# Design review: a minibinder for a Lactobacillus bacteriocin immunity protein

Target, the bacteriocin immunity protein from Lactobacillus: MRLKQSLKEILEKVTLKNEAEQDLVNQAIVELDKGEYEPKVQKQLRDAFNKLVLQGKISKEGLSFFEELSKPNFDVDLALSSMTWFN

Starting binder: SMEELIFNLAILILALANQFPEMGPAIDDLIEIKKRPDYSEEKILEEMIELAEEVIKFASKEELSPEYKNAVEQLKKVVEEAKKELAKANQ

The two are predicted to dock like this:
């Protein structure tokens, strides 16, 4: 679908001030670069953020990202928020 | 503070809801409640309590690991604290 971005393209636009949170995003990008199946990587990333929450280590910015990552239609919603997705 | 209670409710609702496909609508509701530009913090907290109670009710019927059983108990505690805060605001 022309309007849908790859998971890697979406994650490359994510910048989180918290180093541990950004490291999780960067690790997901590395897995996608290796050719891993996108739904698998998305689930792994969601599980990693869930672990941060249970450890009490998530920031407000990290929570906002985790909420978006957890939406039933994550890929569509994030792609729709991109200002450059029609180029 | 109400802001802190909203944050604590949100993290626990999200952590629990992510364990169950059936709770996808609860995740959507969480996001929509927090995005309402016309909601006061009190209204947001009120709506978050209702959502938290829905999540607690669902999760309490499920078989959970000890970590998530603890998350349910923590969510119950935060709900009770939030209700006390709302009661103070209405007096």
């Amino acid at each position: 679908m022309r309007l849908k971005q790859s998971l890697k393209e979406i994650l490359e636009k994510v910048t989180l001030k918290n180093e541990a949170e950004q490291d999780l995003v960067n690790q997901a990008i590395v897995e996608l670069d290796k050719g891993e199946y996108e739904p698998k990587v998305q689930k792994q990333l969601r599980d990693a953020f869930n672990k941060l929450v249970l450890q009490g280590k998530i920031s407000k910015e990290g929570l906002s990202f985790f909420e978006e990552l957890s939406k039933p239609n994550f890929d569509v919603d994030l792609a729709l928020s991109s200002m450059t997705w029609f180029n | 503070s109400m802001e802190e209670l909203i944050f604590n409710l949100a993290i626990l609702i999200l952590a629990l809801a992510n364990q169950f496909p059936e709770m996808g609508p609860a995740i959507d509701d969480l996001i929509e409640i927090k995005k309402r530009p016309d909601y006061s913090e009190e209204k947001i907290l009120e709506e978050m309590i209702e959502l938290a109670e829905e999540v607690i009710k669902f999760a309490s019927k499920e078989e959970l690991s000890p970590e998530y059983k603890n998350a349910v108990e923590q969510l119950k505690k935060v709900v009770e604290e939030a209700k006390k805060e709302l009661a103070k605001a209405n007096q």

All structures and binding effects described here were computed rather than measured.

1. A10V + L14R was predicted to bind far more weakly than the starting design. In the binder's first helix, A10 had grazed target L63 and E67, while L14 had rested against target F66 and E67. The edited binder had no reliable placement on the target. A charged arginine may have suited the aromatic F66 poorly, or valine may have crowded its neighbors. The starting design remained the running best.

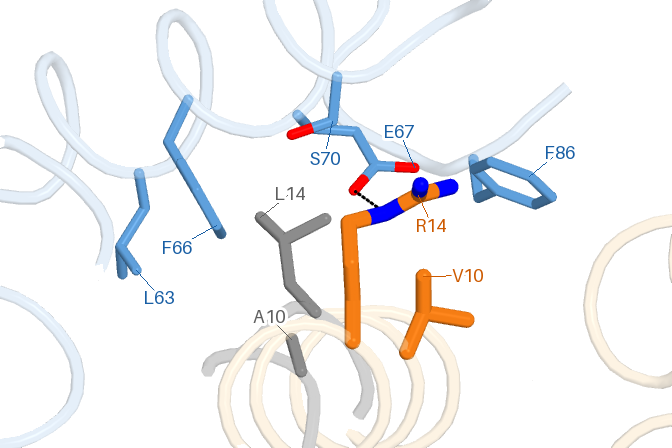
Binder edits L14R and A10V near target L63, F66, E67, S70 and F86, with old side chains gray, new ones orange and target residues blue. Dashes in these pictures mark polar contacts in a single prediction; the discussion ignores those that don't recur across predictions.

2. L14A + E67I was computed to be strongly unfavorable and was dropped. Alanine removed most of the side chain that had met target F66 and E67. The binder's own E67, in helix 4, had lain against target L54. No dependable complex emerged, so lost hydrophobic contact at position 14 was a plausible cause but could not be separated from the isoleucine edit.

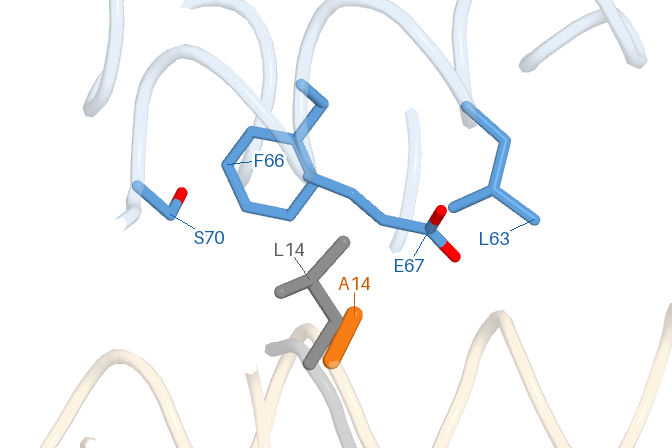
Binder edit L14A beside target L63, F66, E67 and S70.

3. A10W + I27L underperformed the running best by a wide margin in silico. Binder A10 had sat just within reach of target L63 and E67, and I27, in helix 2, had touched target S70. The binding arrangement was again uncertain. Tryptophan may have been too large for the space around alanine, though I27L could also have contributed. Neither edit was kept.

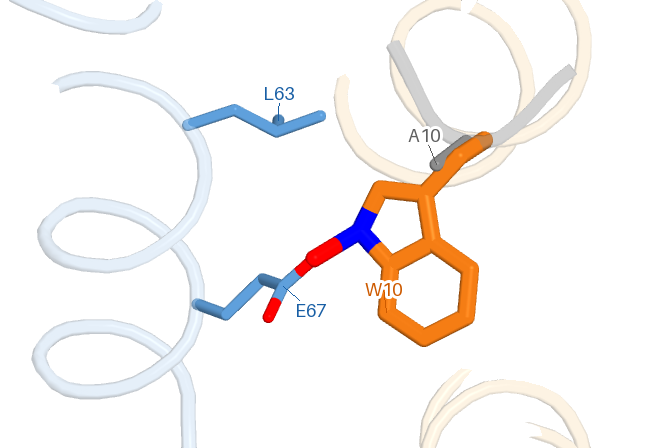
Binder edit A10W with target L63 and E67.

4. With I11V + G24D, predicted binding was stronger. In helix 1, valine kept isoleucine's contacts with target V53 and L63 and added I58. In helix 2, aspartate settled against target P72, which glycine had scarcely reached, and binder L14 also picked up target S70. A smaller residue at 11 may have let the helix seat more closely, but either edit could have supplied the gain. This design became the running best.

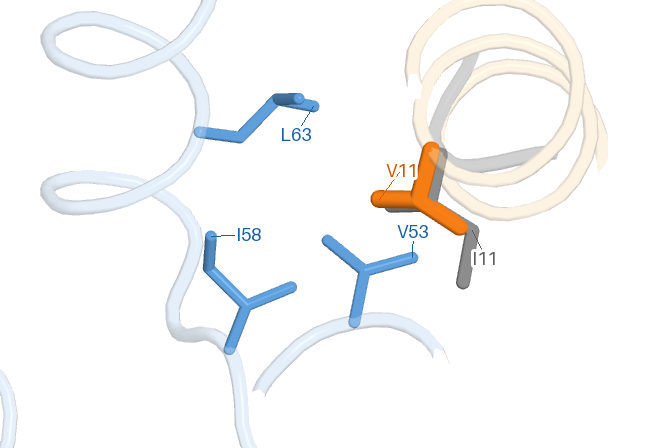
Binder edit I11V among target V53, I58 and L63.

5. A15V + K88A was expected to be a weaker binder than the new running best and was set aside. Binder A15, in helix 1, had touched target V53 and made a backbone hydrogen bond to N50. Valine contacted target N50, V53 and L54, but that hydrogen bond disappeared, as did binder L14's contact with target S70. The branched side chain may have nudged the helix away. Binder position 88 had no lasting target contact in either form.

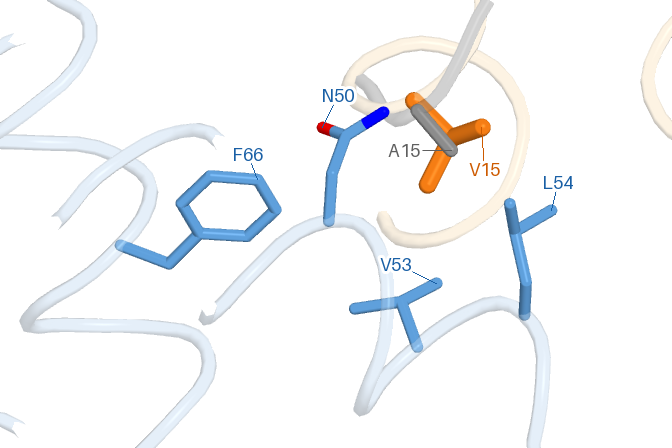
Binder edit A15V near target N50, V53, L54 and F66.

6. F7H + D24G was computed to be unfavorable. Binder F7, in helix 1, had spread across target I58, S59, K60 and L63, whereas the smaller, more polar histidine held only K60 and L63. Restoring glycine at 24 gave up most of the contact with target P72. Binder L30 gained target E67, while L14 lost target S70. Thinner packing at both edited sites probably mattered, and the running best stood.

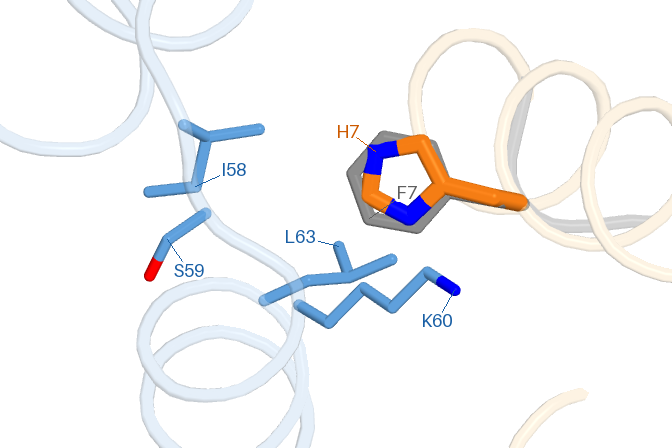
Binder edit F7H against target I58, S59, K60 and L63.

7. V11A + P21Y was predicted to bind more tightly. Alanine at 11 still met target V53 and L63, although it no longer reached I58. Binder position 21, in helix 2, made no persistent target contact as proline or tyrosine. The contacts did not explain the gain; a closer fit at 11 or an indirect effect on helix 2 were both possible. This became the running best, carrying A11, Y21 and D24.

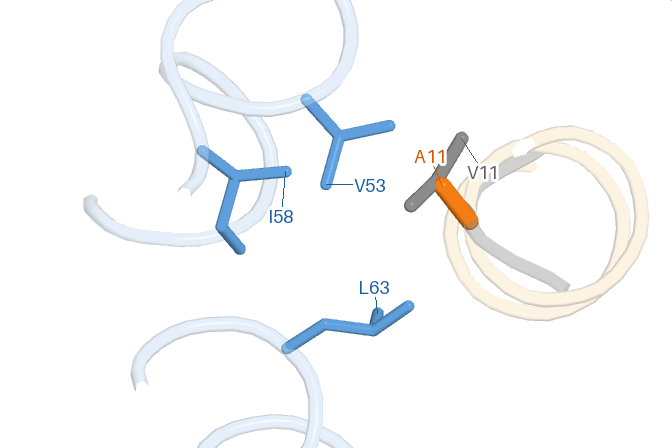
Binder edit V11A with target V53, I58 and L63.

8. E3S + L14H underperformed that running best in silico and was discarded. Serine removed the salt bridge from binder E3, early in helix 1, to target K60. Histidine kept target F66 and E67 and added S70, and binder N18 gained a hydrogen bond to target N50. However, binder A11, I27 and D28 lost target L63, S70 and P72, respectively. The missing charge pair and looser packing apparently outweighed the additions.

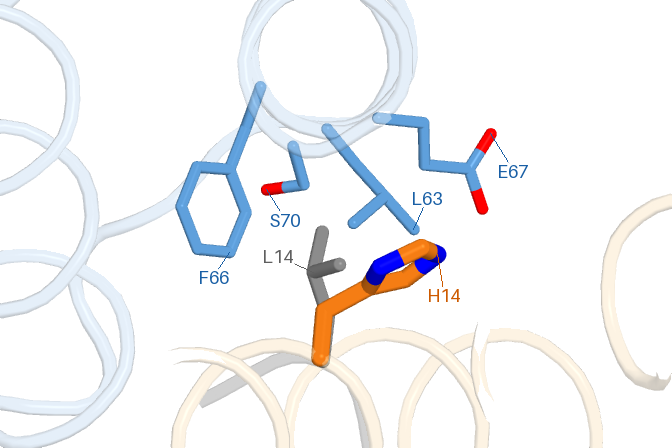
Binder edit L14H near target L63, F66, E67 and S70.

9. L14V + D28E left predicted binding about the same. Valine retained target F66 but let go of target E67, which binder L30 now touched. In helix 2, glutamate at 28 lay against target P72 as aspartate had. A somewhat shorter aliphatic residue thus seemed tolerable at 14, perhaps because it still covered F66. The running best was unchanged.

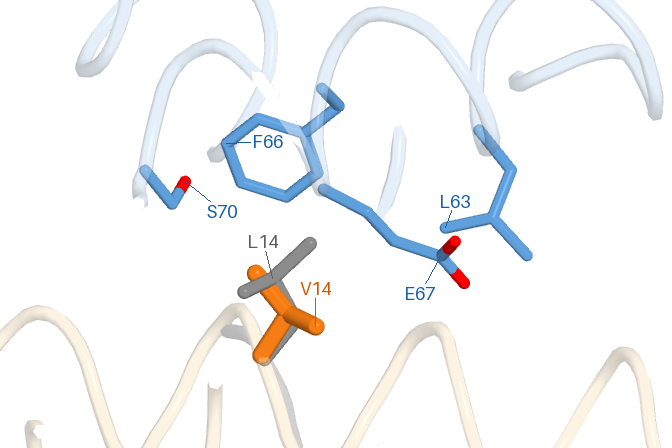
Binder edit L14V beside target L63, F66, E67 and S70.

10. A10S + S65A was computed to be roughly neutral and was not carried forward. Serine at 10 only brushed target L63 and E67, like alanine, and binder position 65, in a loop, formed no stable target contact. Binder K34 lost its packing against target E67 without evident cost. Beside the valine and tryptophan designs, this suggested that small size mattered more than polarity at 10.

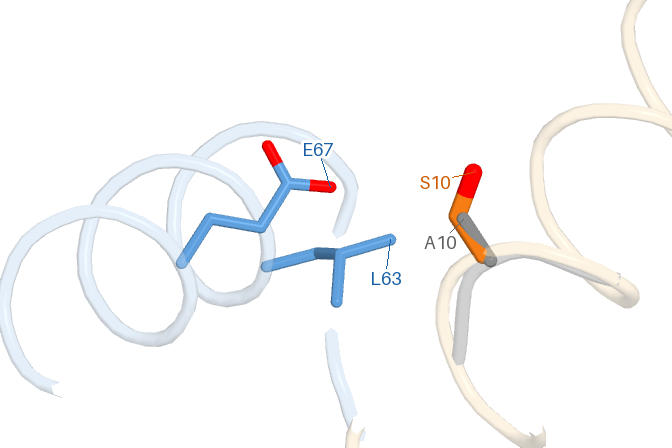
Binder edit A10S with target L63 and E67.

11. For A11F + K35L, predicted binding was much weaker, and both edits were dropped. Phenylalanine reached target I58 as well as V53 and L63, but binder A15 lost target V53, as though the ring had propped helix 1 away. In helix 2, leucine removed the positive charge near target K71 and faintly touched target W85. Since easing that repulsion should have helped, bulk at 11 was the likelier cause, though it was not tested alone.

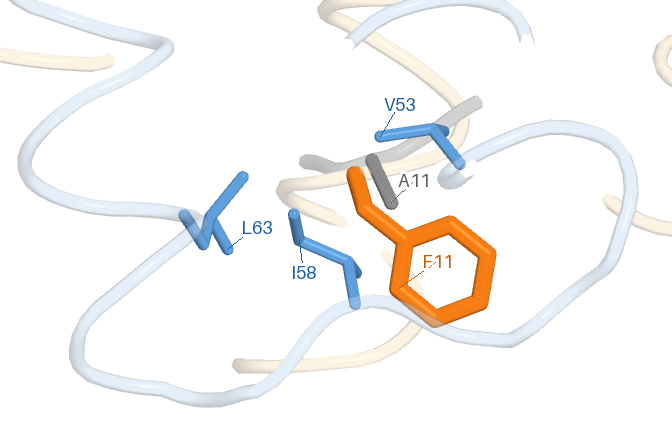
Binder edit A11F among target V53, I58 and L63.

12. K34N + E67M was predicted to bind more weakly. Binder K34, in helix 2, had lain along target E67 and formed a salt bridge with it; the shorter, neutral asparagine hardly reached that residue. Methionine at binder position 67 preserved the contact with target L54. Losing the charge pair was the most direct explanation, and the running best was retained.

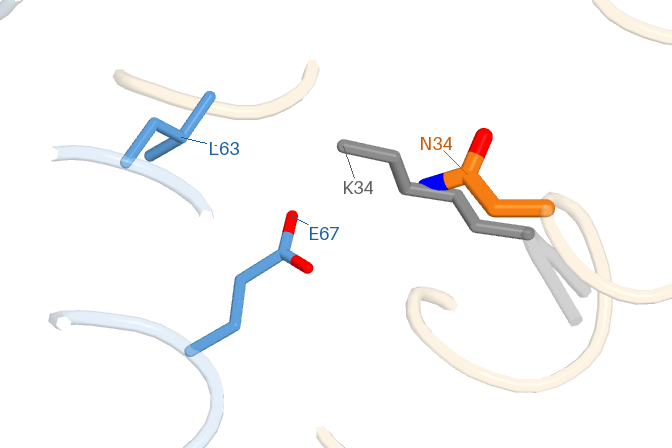
Binder edit K34N near target L63 and E67.

13. F7Y + L12I was expected to be a weaker binder and was not kept. Tyrosine maintained the ring's contacts with target I58, S59, K60 and L63 and added a hydrogen bond to the I58 backbone. Binder position 12, also in helix 1, stayed at the fringe of target V53. These contacts did not account for the decline, although stripping water from the hydroxyl may have cost more than the new bond returned.

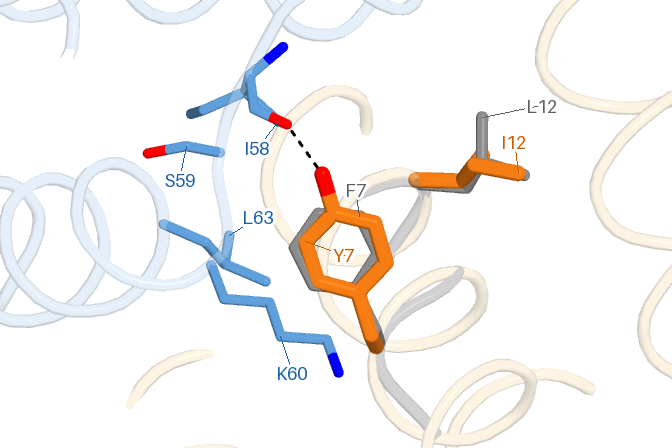
Binder edits F7Y and L12I with target I58, S59, K60 and L63.

14. E3L + K34Y was computed to be unfavorable. Leucine at 3 made no lasting target contact in place of the salt bridge to K60. Tyrosine at 34 exchanged the salt bridge to target E67 for a hydrogen bond and pressed against target E67, W85 and F86. Binder D28 also lost target P72. The added aromatic contact seemingly could not make up for the lost charge pairs, and neither edit advanced.

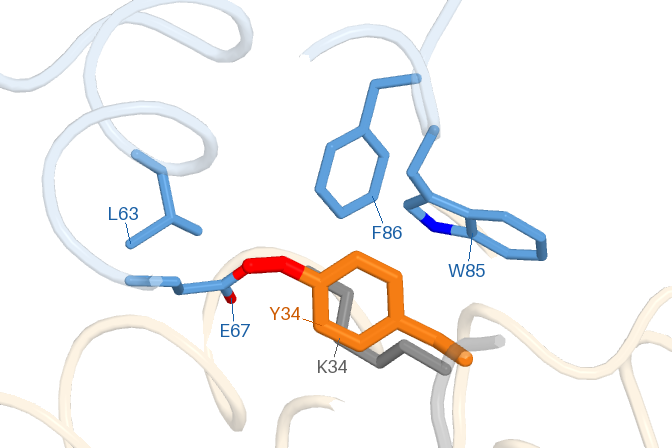
Binder edit K34Y beside target L63, E67, W85 and F86.

15. L14F + I31F underperformed in silico, leaving the running best in place. Binder F14 kept target F66 and E67 and added S70, while F31, in helix 2, met target E67 and K71 as isoleucine had. Elsewhere, binder A11 lost target V53, D24 lost target P72, and N18 lost its hydrogen bond to target S70. One or both larger rings may have displaced the surrounding interface.

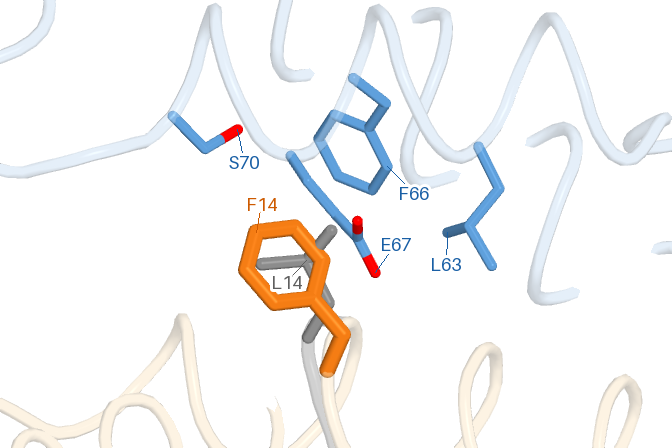
Binder edit L14F near target L63, F66, E67 and S70.

16. With E32D + V72A, predicted binding was essentially unchanged. Neither binder position, 32 in helix 2 or 72 in helix 4, consistently touched the target before or after editing, which probably explained the tolerance for shorter side chains. The edits were not adopted.

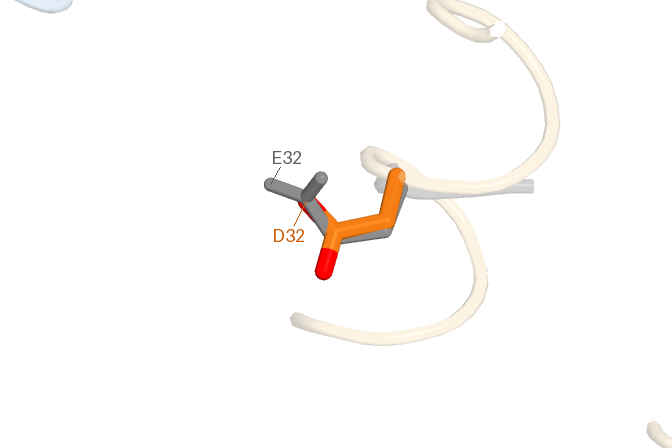
Binder edit E32D, with no target residue close enough to be drawn.

17. E3A + I27L was predicted to bind more weakly and was dropped. Alanine gave up the salt bridge to target K60, and leucine failed to hold isoleucine's contact with target S70. Binder D24 and D28 both lost target P72, and I31 lost target E67, suggesting that helix 2 had shifted. Either edit could have been responsible. The milder outcome than in design 3, which shared I27L on an earlier background, pointed to A10W as the larger problem there.

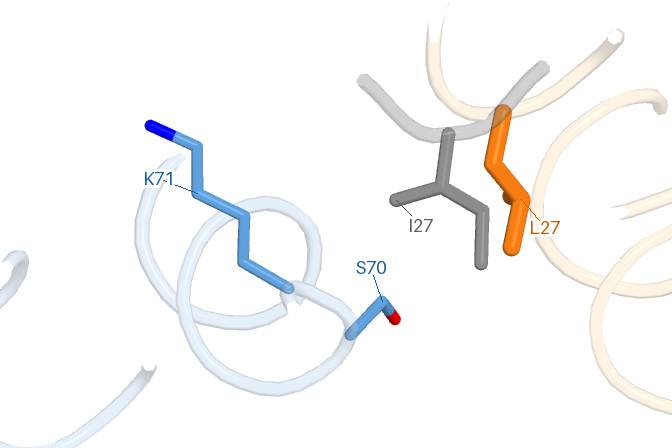
Binder edit I27L with target S70 and K71.

The best design overall was design 7, which differed from the start by I11A + P21Y + G24D. It was predicted to bind far more tightly than the starting binder, with a confidently modelled interface.

Final binder: SMEELIFNLAALILALANQFYEMDPAIDDLIEIKKRPDYSEEKILEEMIELAEEVIKFASKEELSPEYKNAVEQLKKVVEEAKKELAKANQ

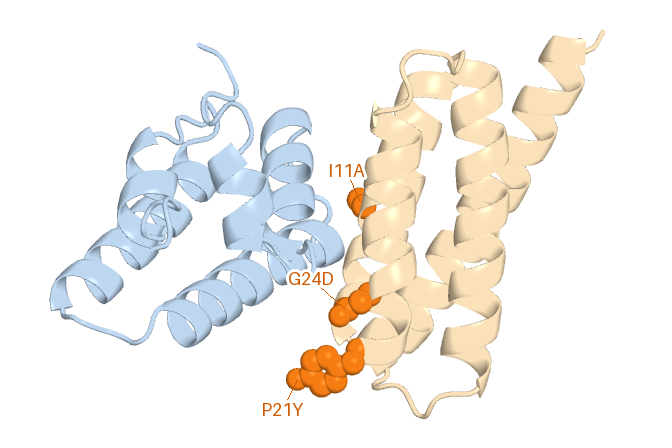
The whole final complex, with the target pale blue, the binder pale orange and the side chains changed by I11A, P21Y and G24D as orange spheres.

Because edits came in pairs, the preferences at single positions remained inferences. Along binder helix 1, the predictions favored phenylalanine at 7 over target I58, S59, K60 and L63, and a medium aliphatic residue at 14, leucine or valine, against target F66. Around these they favored small side chains: alanine or serine at 10, and alanine at 11 and 15 facing target V53.

They also favored two salt bridges, from binder E3 to target K60 and from binder K34 to target E67; every design that replaced either binder residue underperformed in silico. Helix 2 did best with aspartate at 24 and an acidic residue at 28 against target P72, I27 against target S70, and I31 against target E67 and K71. Hydrogen bonds from binder N18 to target S70 and from binder Y68 to target N50 were present but never tested by editing those residues, and binder E67 and Y68 covered target L54.

The predictions argued against added bulk at binder positions 10, 11 and 15, polar rings at 7, and charged, aromatic or very small residues at 14. Larger side chains often gained local contacts while contacts elsewhere were lost, so a close fit across the whole interface appeared to matter more than extra reach at any one position.